Designing a minibinder against a Lentisphaerota polyprenyl synthetase

The target is a polyprenyl synthetase from Lentisphaerota.

Target sequence: MLIPELQKIAGKIDKIIREDDFPERILPAYLRDSVKDYPCRGGKRLRPAIVVWSCGLLGGRPESAKFAAAAAEIYHNWTLVHDDIIDNDEMRRGRPSAHFIIKELAEKKYRIKYEEAVTFGKNFAMLAGDIQQGWASNMLLKSVKAGVSPELTIYISRRLHELVNRDLISGEALDVEMPLLKLDRLSPSVIEKMLDLKTGALLRYCAETGALIGLGSAKSADDRRVRKLGEFASLSGIAFQLKDDWLGIFGNEERLGKSIGSDLSEGKPTLLLYHTWKNLDSSGRKRLLSLLGKPSYSAKEMELARKMIRESGAERKVLKRAEFLAYSAKNILMDFPDNKYRRLLLELADFLTSRDK

Starting binder sequence: MSREYRRFARALDRVGDDPDGVLDLLRRFRRYVRRDAQPDDLDLLMRFQDRLLDNEDMDEADDLGDDVFDDYKDYRRRHR

Folding the sequences together gives this model.
């Protein structure tokens, strides 16, 4: 029963984040409010769930993982703050983005030009994300208060920077660069590597950290079960992002709660667009290029893009790849004990890859 | 791991990135999968998929890889 158990996790994580005193001393008040905003908005808390349920799967107490789970969620939210700046997104899950809120406030409060307000909003949101990284690290170190040994706490703190700070940011850099690259200079493995770094790395960290807390020792870092849970999470993450890319073209705007076609507008060479380009002849490629880079798309333009993508065979190929990765991820879990935590992780993998929003 | 898994794994290592070699091996793997796929053979299918992922000259092998995955799923479902 996935949804009720997710809601239990979300309630506990929301309480830990809202009650934490780290943000109380942040100045100025704009910055403090920005730091608290995304983490306190709530959400499904999927990454905390992976931490907690991986811990339980390997015999640990879920309570021992609570600060690591909260830390993963704070870290996830800073990446969203910075992503919204990078992508010029004014909305996040139906609410204004951090940089947009600060821009609007500055525009009213200081009576400055639009362009100055935009710069101010982005600068303060950038600083908020920087602080949220420190907040996540601070929260993770509280794991000692939940009974995680100092040695293991240091180890998982080091792993946060190796897997998430270094690798996730590398994935973001590749994502930013990729619209500037020519499609004939890309490959499916480069695109999937970017997805693994950008999305998979944090999910892998969640599963491995939960597993280590469950086993109770940093000496278990090379334990086959820890590596396999990490692999489960990474494969699930890539499959999830391939499905998300598909939804960004073929999804329903009402169910998604956001506009569709941004990957076309930005010229992002998703696996979907890569295969479309690759499978088209010279004239088809010219038609595809004429659709890329527009600020918005009419219903007829979206249907043309969908038709081109579907007729190229790219839709089928990407969906089959996502299905294979999701199947492979779930197969990893079949070697683990059949308990409620395994069942929850299996349901979560299905949820991630079967989503319509 | 089965004897068949080990034989295919070694053969995949030996063919490297040779498109014709990967294709021939994948056809043999498909026949085995249809007959006797074991749970661990999914790891090997993943290695095939990874080898195929970037090879422009392997379009036929890539399509075959998708078919092998379908056959694997069908076999495992029937023989639970």
């Amino acid at each position: 029963m996935l949804i009720p158990e997710l809601q239990k996790i979300a309630g506990k994580i929301d309480k830990i984040i809202r009650e934490d005193d780290f943000p109380e001393r942040i100045l100025p008040a704009y910055l403090r409010d920005s730091v608290k905003d995304y983490p306190c908005r709530g959400g499904k808390r999927l990454r905390p769930a992976i931490v907690v349920w991986s811990c339980g799967l390997l015999g640990g107490r879920p309570e021992s993982a609570k600060f690591a789970a909260a830390a993963a969620e704070i870290y996830h939210n800073w990446t969203l703050v910075h992503d919204d700046i990078i992508d010029n997104d004014e909305m996040r899950r139906g609410r204004p983005s951090a940089h947009f809120i600060i821009k609007e406030l500055a525009e009213k409060k200081y009576r400055i030009k639009y362009e100055e307000a935009v710069t101010f909003g982005k600068n303060f949101a950038m600083l908020a994300g920087d602080i949220q990284q420190g907040w996540a690290s601070n929260m993770l170190l509280k794991s000692v208060k939940a009974g995680v040994s100092p040695e293991l706490t240091i180890y998982i703190s080091r792993r946060l920077h190796e897997l998430v700070n270094r690798d996730l940011i590398s994935g973001e850099a590749l994502d930013v660069e990729m619209p500037l690259l020519k499609l004939d200079r890309l490959s499916p493995s480069v695109i999937e590597k970017m997805l693994d770094l950008k999305t998979g790395a944090l999910l892998r960290y969640c599963a491995e950290t939960g597993a280590l807390i469950g086993l109770g020792s940093a000496k278990s870092a090379d334990d086959r079960r820890v590596r396999k849970l990490g692999e489960f999470a990474s494969l699930s993450g890539i499959a999830f992002q391939l499905k998300d890319d598909w939804l960004g073209i073929f999804g329903n705007e009402e169910r998604l709660g956001k506009s569709i076609g941004s990957d076309l507008s930005e010229g992002k060479p998703t696996l979907l667009l890569y295969h479309t380009w690759k499978n088209l002849d010279s004239s088809g490629r010219k038609r595809l290029l004429s659709l890329l880079g527009k600020p918005s798309y009419s219903a007829k333009e979206m249907e043309l893009a969908r038709k081109m993508i579907r007729e190229s065979g790219a839709e089928r190929k990407v969906l089959k790849r996502a299905e294979f990765l999701a199947y492979s991820a779930k197969n990893i879990l079949m070697d683990f004990p059949d308990n409620k935590y395994r069942r929850l992780l299996l349901e979560l993998a299905d949820f991630l890859t079967s989503r319509d929003k | 791991m089965s004897r068949e898994y080990r034989r295919f794994a070694r053969a995949l290592d030996r063919v490297g990135d040779d498109p014709d070699g990967v294709l021939d091996l994948l056809r043999r793997f498909r026949r085995y999968v249809r007959r006797d796929a074991q749970p661990d053979d999914l790891d090997l299918l993943m290695r095939f998929q990874d080898r195929l992922l970037d090879n422009e000259d392997m379009d036929e092998a890539d399509d075959l890889g998708d078919d092998v995955f379908d056959d694997y799923k069908d076999y495992r479902r029937r023989h639970r």

All structures and binding effects described here are computed predictions, and experiments might show something different.

1. D50W+L53E+E56D. In the starting binder, Asp50 forms a salt bridge with target Arg321, Leu53 rests on target Pro188, Ser189 and Glu192, and Glu56 pairs with target Lys278. Predicted affinity decreases, so the starting sequence remains the working design. Trp50 and Asp56 find no lasting partner, while Glu53 reaches target Arg321 but sits near the negative Glu192. Lost packing and charge repulsion may both contribute.

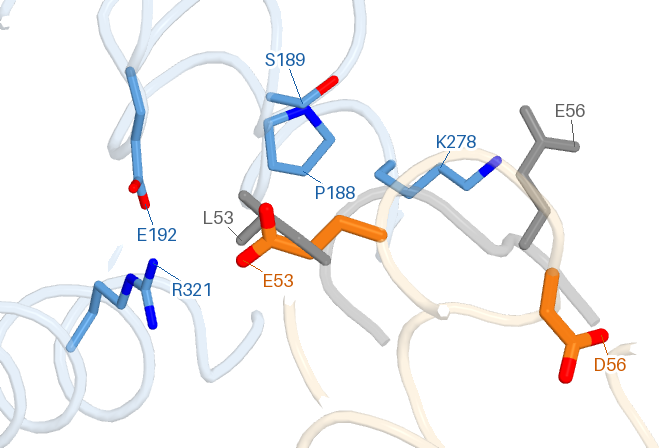
L53E and E56D, with old side chains in gray, new ones in orange, and target Pro188, Glu192, Lys278 and Arg321 in blue. Only one of the repeated predictions is pictured each time, with dashes for its possible hydrogen bonds; the discussion ignores those that don't recur across predictions.

2. M46R+Q49F+L53M. All three lie on binder helix 3, where Met46 touches target Leu235 and Phe324, Gln49 also meets Phe324, and Leu53 covers the target's Pro188 patch. Predicted affinity increases, and this becomes the working design. Arg46 keeps the packing and adds a salt bridge to target Glu231, while Phe49 and Met53 retain their predecessors' partners. The added charge pair and an aromatic neighbor for target Phe324 plausibly help, even though binder Asp50 loses its salt bridge.

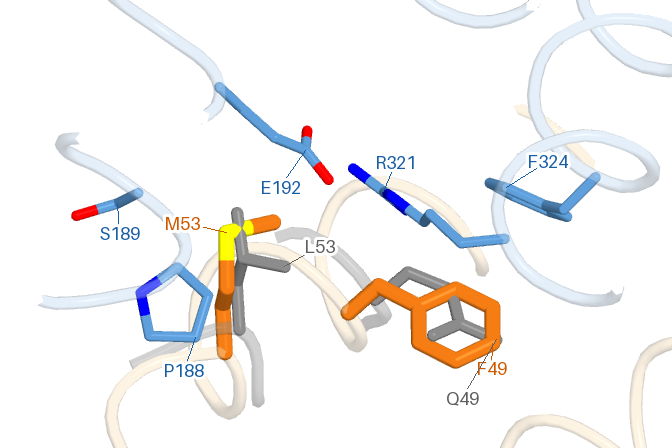
L53M and Q49F beside target Pro188, Ser189, Glu192 and Phe324.

3. L42E+M58L+D66E. Binder Leu42 nestles against target Phe324, Tyr327, Ser328 and Asn331, loop residue Met58 has no regular contact, and Asp66 leans on target Lys320. The result is a large decrease in predicted affinity. Glu42 hydrogen-bonds to target Ser328 but leaves Phe324 and Asn331, and Glu66 gains a salt bridge to target Arg316. The cost of placing a charge against an aromatic surface probably outweighs these new polar contacts.

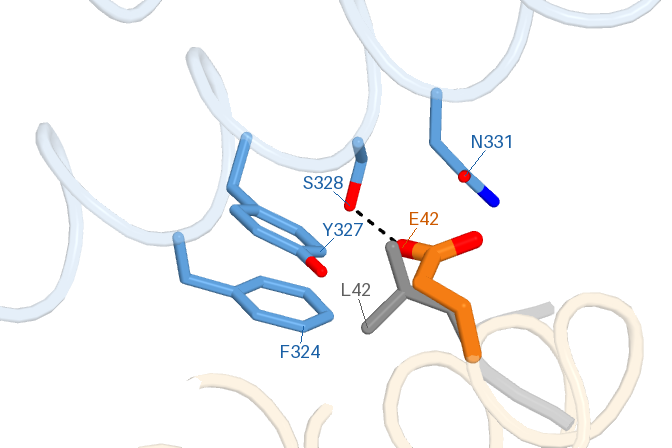
L42E with target Phe324, Tyr327, Ser328 and Asn331.

4. L45Y+K73R+R76L. Binder Leu45 sits against target Phe324. On helix 4, Lys73 pairs with target Glu323 and lies along Tyr327, which binder Arg76 only grazes. Predicted affinity decreases sharply. The binder can no longer be placed reliably, so its new contacts are unknown. One possibility is that tyrosine is too bulky for the space beside target Phe324.

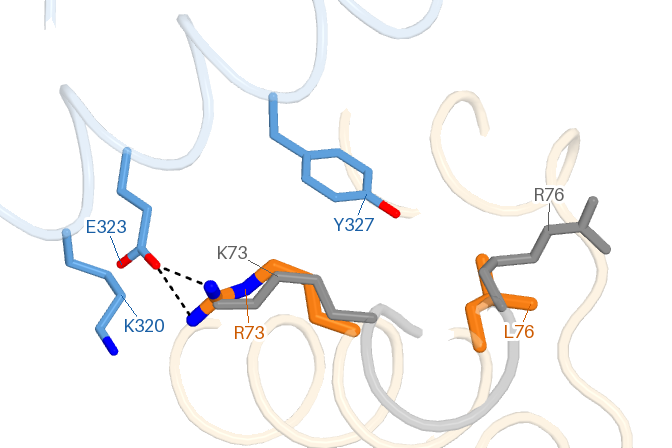
K73R and R76L near target Lys320, Glu323 and Tyr327.

5. L45K+R46K+D63L. Binder Leu45 and Arg46 both touch target Phe324, with the arginine also reaching target Leu235 and Glu231. Asp63 has no consistent partner. There is a steep decrease in predicted affinity, and no dependable bound structure emerges. A charge at position 45 may disrupt the nonpolar packing, although the other two changes could share the blame.

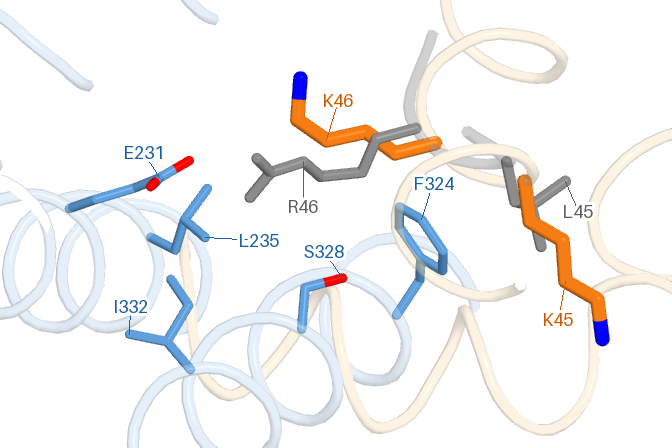
R46K and L45K overlaid on the working design's pose, with target Glu231, Leu235 and Phe324.

6. F69Y+D70S+R80K. Binder Phe69 lies against target Glu323, Phe324 and Tyr327, Asp70 pairs with target Lys320, and the terminal Arg80 makes no lasting contact. Predicted affinity increases, and all three changes enter the working design. Tyr69 preserves the ring packing and hydrogen-bonds to target Glu323, and binder Asp50 regains target Arg321. These gains may offset the salt bridges lost at binder positions 70 and 73.

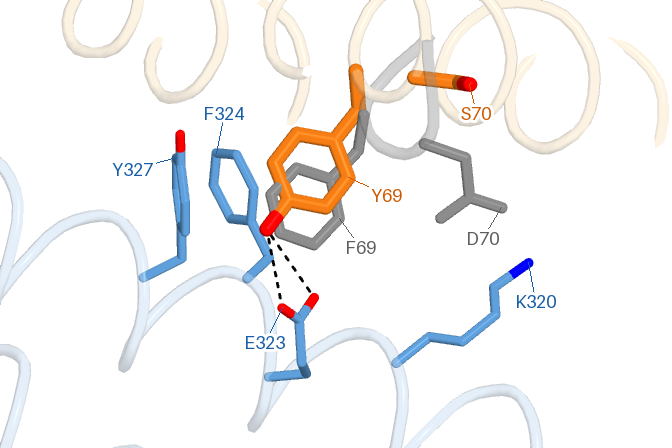
F69Y and D70S with target Lys320, Glu323, Phe324 and Tyr327.

7. E56I+D59E+K73H. Binder Glu56 now only brushes target Lys278, Asp59 has no regular partner, and Lys73 rests on target Tyr327. Predicted affinity decreases greatly, leaving the binder's position uncertain. No contacts are available to explain this. Histidine may cover target Tyr327 less well than the long lysine chain, or isoleucine may suit the binder's loop poorly.

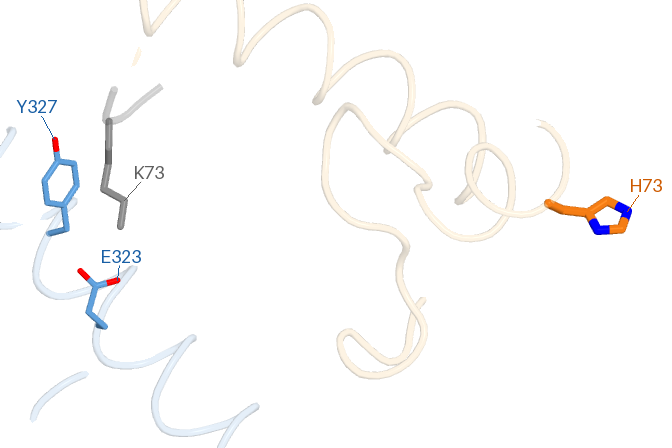
K73H overlaid on the working design's pose, beside target Glu323 and Tyr327.

8. F49Y+D66F+Y69F. Binder Phe49 touches target Phe324, Asp66 forms a salt bridge with target Lys320, and Tyr69 hydrogen-bonds to target Glu323. Together the changes decrease predicted affinity. Tyr49 and Phe69 keep their packing, and Phe66 spreads over target Arg316, Lys317 and Lys320, but that salt bridge and hydrogen bond are gone. This basic stretch of the target may prefer an acid to a ring, and the hydroxyl at position 49 gains no partner.

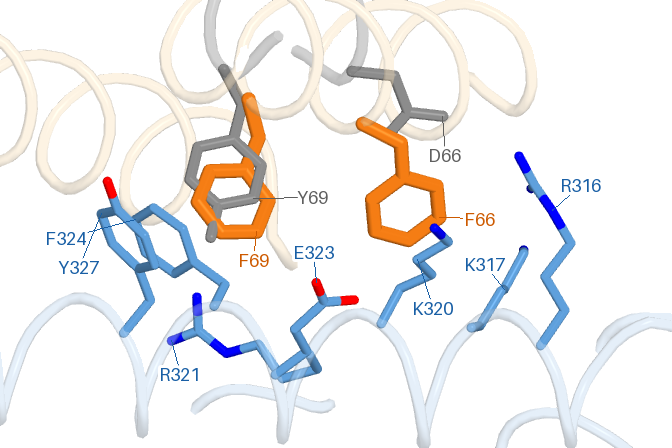
Y69F and D66F with target Arg316, Lys317, Lys320, Glu323 and Phe324.

9. L42K+D50H+D59A. Binder Leu42 sits against target Phe324, Tyr327, Ser328 and Asn331, Asp50 pairs with target Arg321 close to Glu192, and Asp59 lacks a stable contact. A large decrease in predicted affinity follows, with no trustworthy placement of the binder. Taken with step 3, this suggests that position 42 tolerates neither charge, though neither was tested alone.

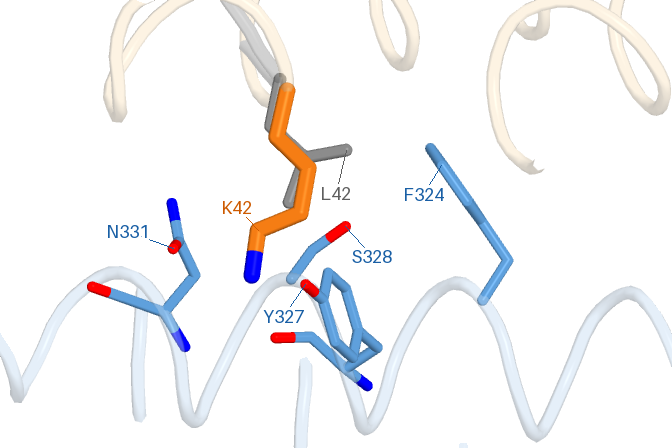
L42K overlaid on the working design's pose, with target Phe324, Tyr327, Ser328 and Asn331.

10. M53Q+E56D+Y69F. Binder Met53 covers target Pro188, Ser189 and Glu192, Glu56 skims target Lys278, and Tyr69 bonds to target Glu323. Predicted affinity decreases. Asp56 gains a salt bridge to target Lys278, but Gln53 retains only target Pro188, Phe69 leaves target Glu323, and binder Asp54 loses its hydrogen bond to target Ser187. Polar glutamine probably seats this end of helix 3 less well than methionine.

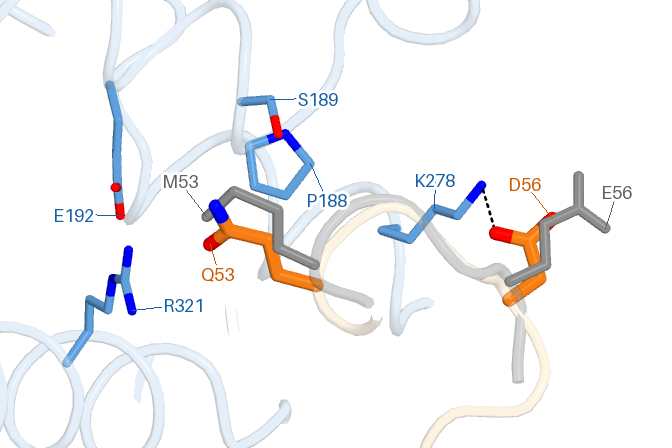
M53Q and E56D near target Pro188, Ser189, Glu192 and Lys278.

11. F49Q+M53L+Y69W. Binder Phe49 meets target Phe324, Met53 covers the target's Pro188 patch, and Tyr69 touches target Glu323, Phe324 and Tyr327. This combination decreases predicted affinity. All three positions keep their packing partners, and Gln49 adds a hydrogen bond to target Arg321, while Trp69 makes none to target Glu323. Undoing two changes from step 2 may be costly, but their effect cannot be separated from that of the larger ring.

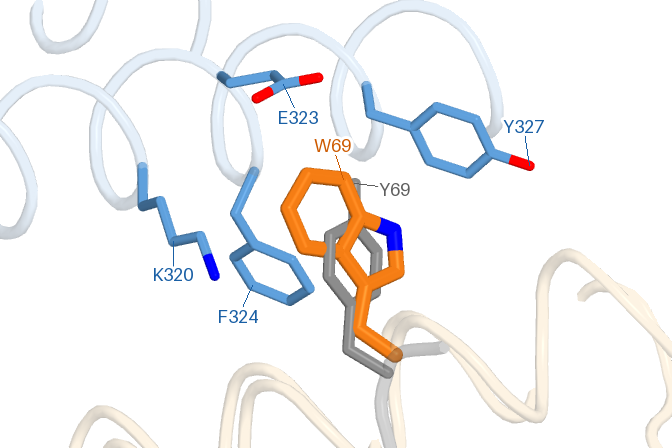
Y69W beside target Lys320, Glu323, Phe324 and Tyr327.

12. L42A+F49Y+Y72L. These binder residues surround the target's two aromatic rings: Phe49 touches Phe324, Tyr72 touches Tyr327, and Leu42 touches both. Predicted affinity decreases steeply, and the modelled complex has no reliable arrangement. Smaller side chains at positions 42 and 72 likely leave too little surface against those rings.

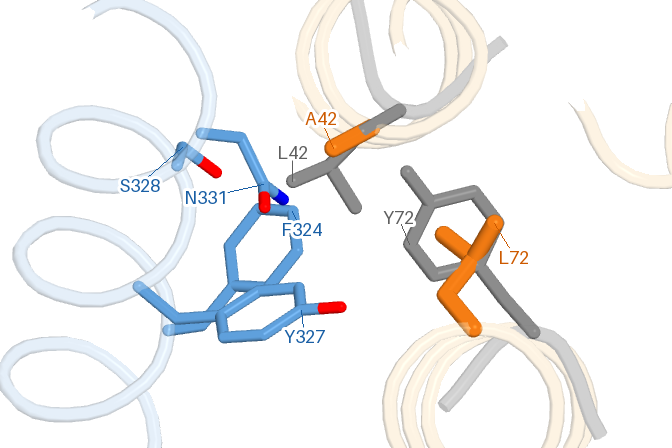
L42A and Y72L with target Phe324, Tyr327, Ser328 and Asn331.

13. F49Y+M53Y+Y69F. Binder Phe49 rests on target Phe324, Met53 lies over target Pro188, Ser189 and Glu192, and Tyr69 hydrogen-bonds to target Glu323. Predicted affinity shows a large decrease. Tyr53 nevertheless keeps the packing and adds hydrogen bonds to target Glu192 and Arg321, while position 69 loses its hydrogen bond and binder Asp66 its salt bridge. The contacts do not account for the size of the drop.

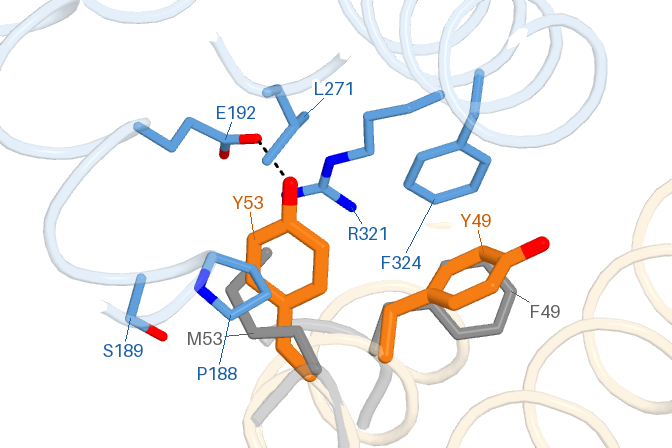
M53Y and F49Y among target Pro188, Glu192, Arg321 and Phe324.

14. F49M+D62Y+Y72M. Binder Phe49 and Tyr72 lie against target Phe324 and Tyr327 respectively, and Asp62 pairs with target Lys317. The changes greatly decrease predicted affinity, and the binding mode becomes unclear. Removing two rings from the aromatic patch and an acid from beside the basic one may weaken both parts of the interface at once.

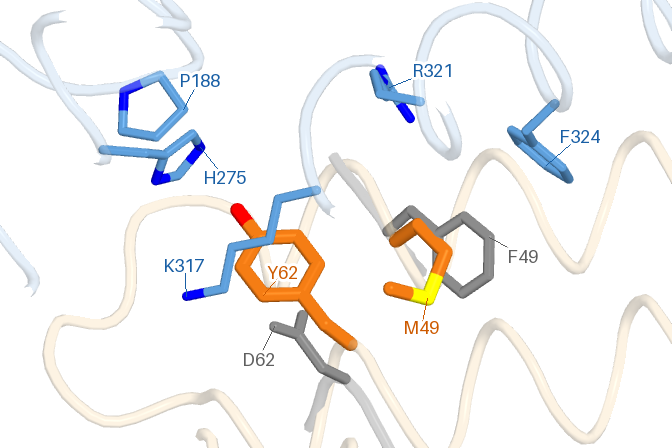
D62Y and F49M with target His275, Lys317, Arg321 and Phe324.

15. L42Y+R46Y+K73W. Binder Leu42 touches both target rings, Arg46 pairs with target Glu231 while contacting Leu235 and Phe324, and Lys73 runs along target Tyr327. Predicted affinity decreases sharply, with no convincing bound arrangement. Three bulky rings may not fit where flexible chains did, and tyrosine cannot replace the arginine's salt bridge.

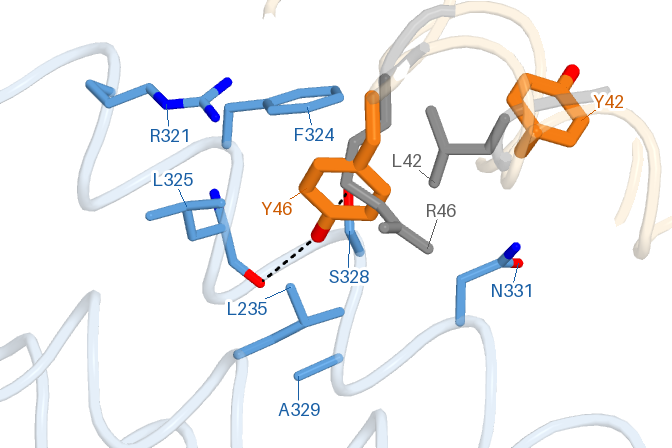
R46Y and L42Y near target Leu235, Phe324, Ser328 and Asn331.

16. R46M+F49Y+E56G. Binder Arg46 bridges to target Glu231, Phe49 contacts target Phe324, and Glu56 lightly touches target Lys278. The outcome is a large decrease in predicted affinity. Met46 and Tyr49 preserve the packing, but the salt bridge disappears and Gly56 has no stable contact. The lost charge pair is a likely cause, though a looser loop or the added hydroxyl could also matter.

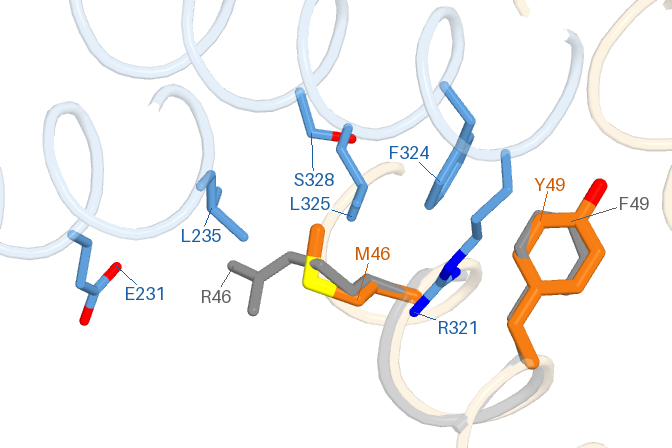
R46M and F49Y with target Glu231, Leu235, Arg321 and Phe324.

17. L52I+Y69F+S70D. Binder Leu52 and Ser70 have no lasting target contact, while Tyr69 hydrogen-bonds to target Glu323 and touches Phe324 and Tyr327. Predicted affinity increases, and the working design takes all three changes. Phe69 keeps the packing, Asp70 recovers its salt bridge to target Lys320, and binder Asp59 and Asp66 pair with target Lys278 and Lys317. Better charge matching may explain the gain. However, this design differs from that of step 2 only by L52I+R80K, and neither residue holds a target contact, so their effect is presumably indirect.

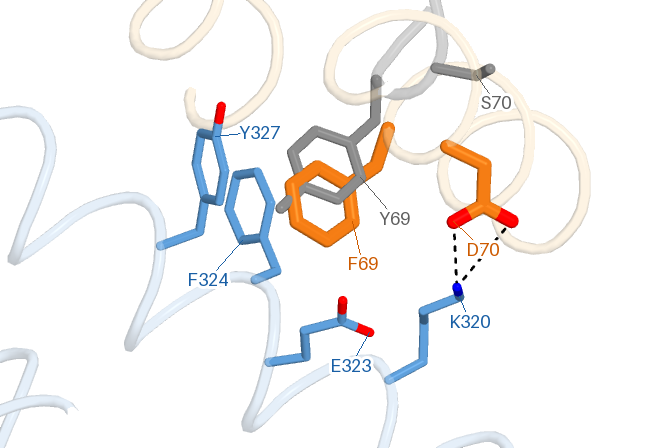
Y69F and S70D beside target Lys320, Glu323, Phe324 and Tyr327.

The best design overall is the one from step 17, which carries M46R+Q49F+L52I+L53M+R80K relative to the start. Its predicted affinity is far higher than that of the starting binder, and its interface is modelled with confidence.

Final binder sequence: MSREYRRFARALDRVGDDPDGVLDLLRRFRRYVRRDAQPDDLDLLRRFFDRIMDNEDMDEADDLGDDVFDDYKDYRRRHK

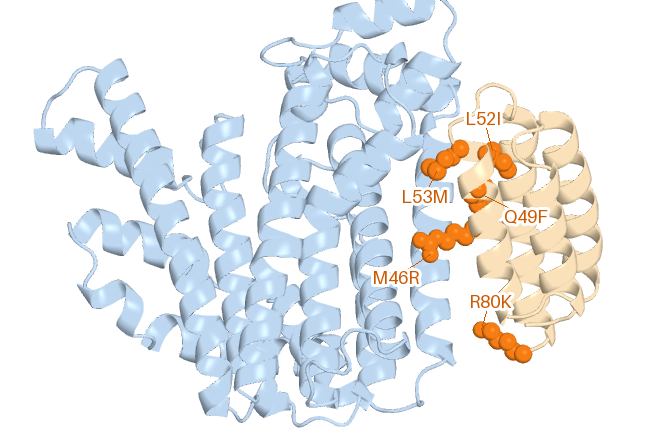
The whole final complex, with the target in pale blue, the binder in pale orange and side chains that differ from the start as orange spheres.

Against this target, the predictions favor a close nonpolar fit around target Phe324 and Tyr327. The binder supplies it with leucines at 42 and 45, aromatic rings at 49, 69 and 72, and the long chain of Lys73, which also pairs with target Glu323. Position 69 accepts phenylalanine or tyrosine. Position 49 appears to prefer phenylalanine, since every variant with tyrosine there has lower predicted affinity than the working design it came from.

Around this core, the predictions favor Arg46, which both packs and pairs with target Glu231, and a flexible nonpolar residue such as Met53 on the target's Pro188 patch. Next to it, binder Asp54 hydrogen-bonds to target Ser187 and Ser189. Aspartates at binder positions 59, 62, 63, 66 and 70 give helix 4 an acidic face that complements target Lys278, Lys317 and Lys320.

The predictions argue against charges or large rings at binder positions 42 and 45, smaller side chains at 42 and 72, glutamate, glutamine or tyrosine at 53, and rings in place of the helix 4 acids. Because every step combines three changes, these preferences are inferred from patterns across steps and are not isolated effects.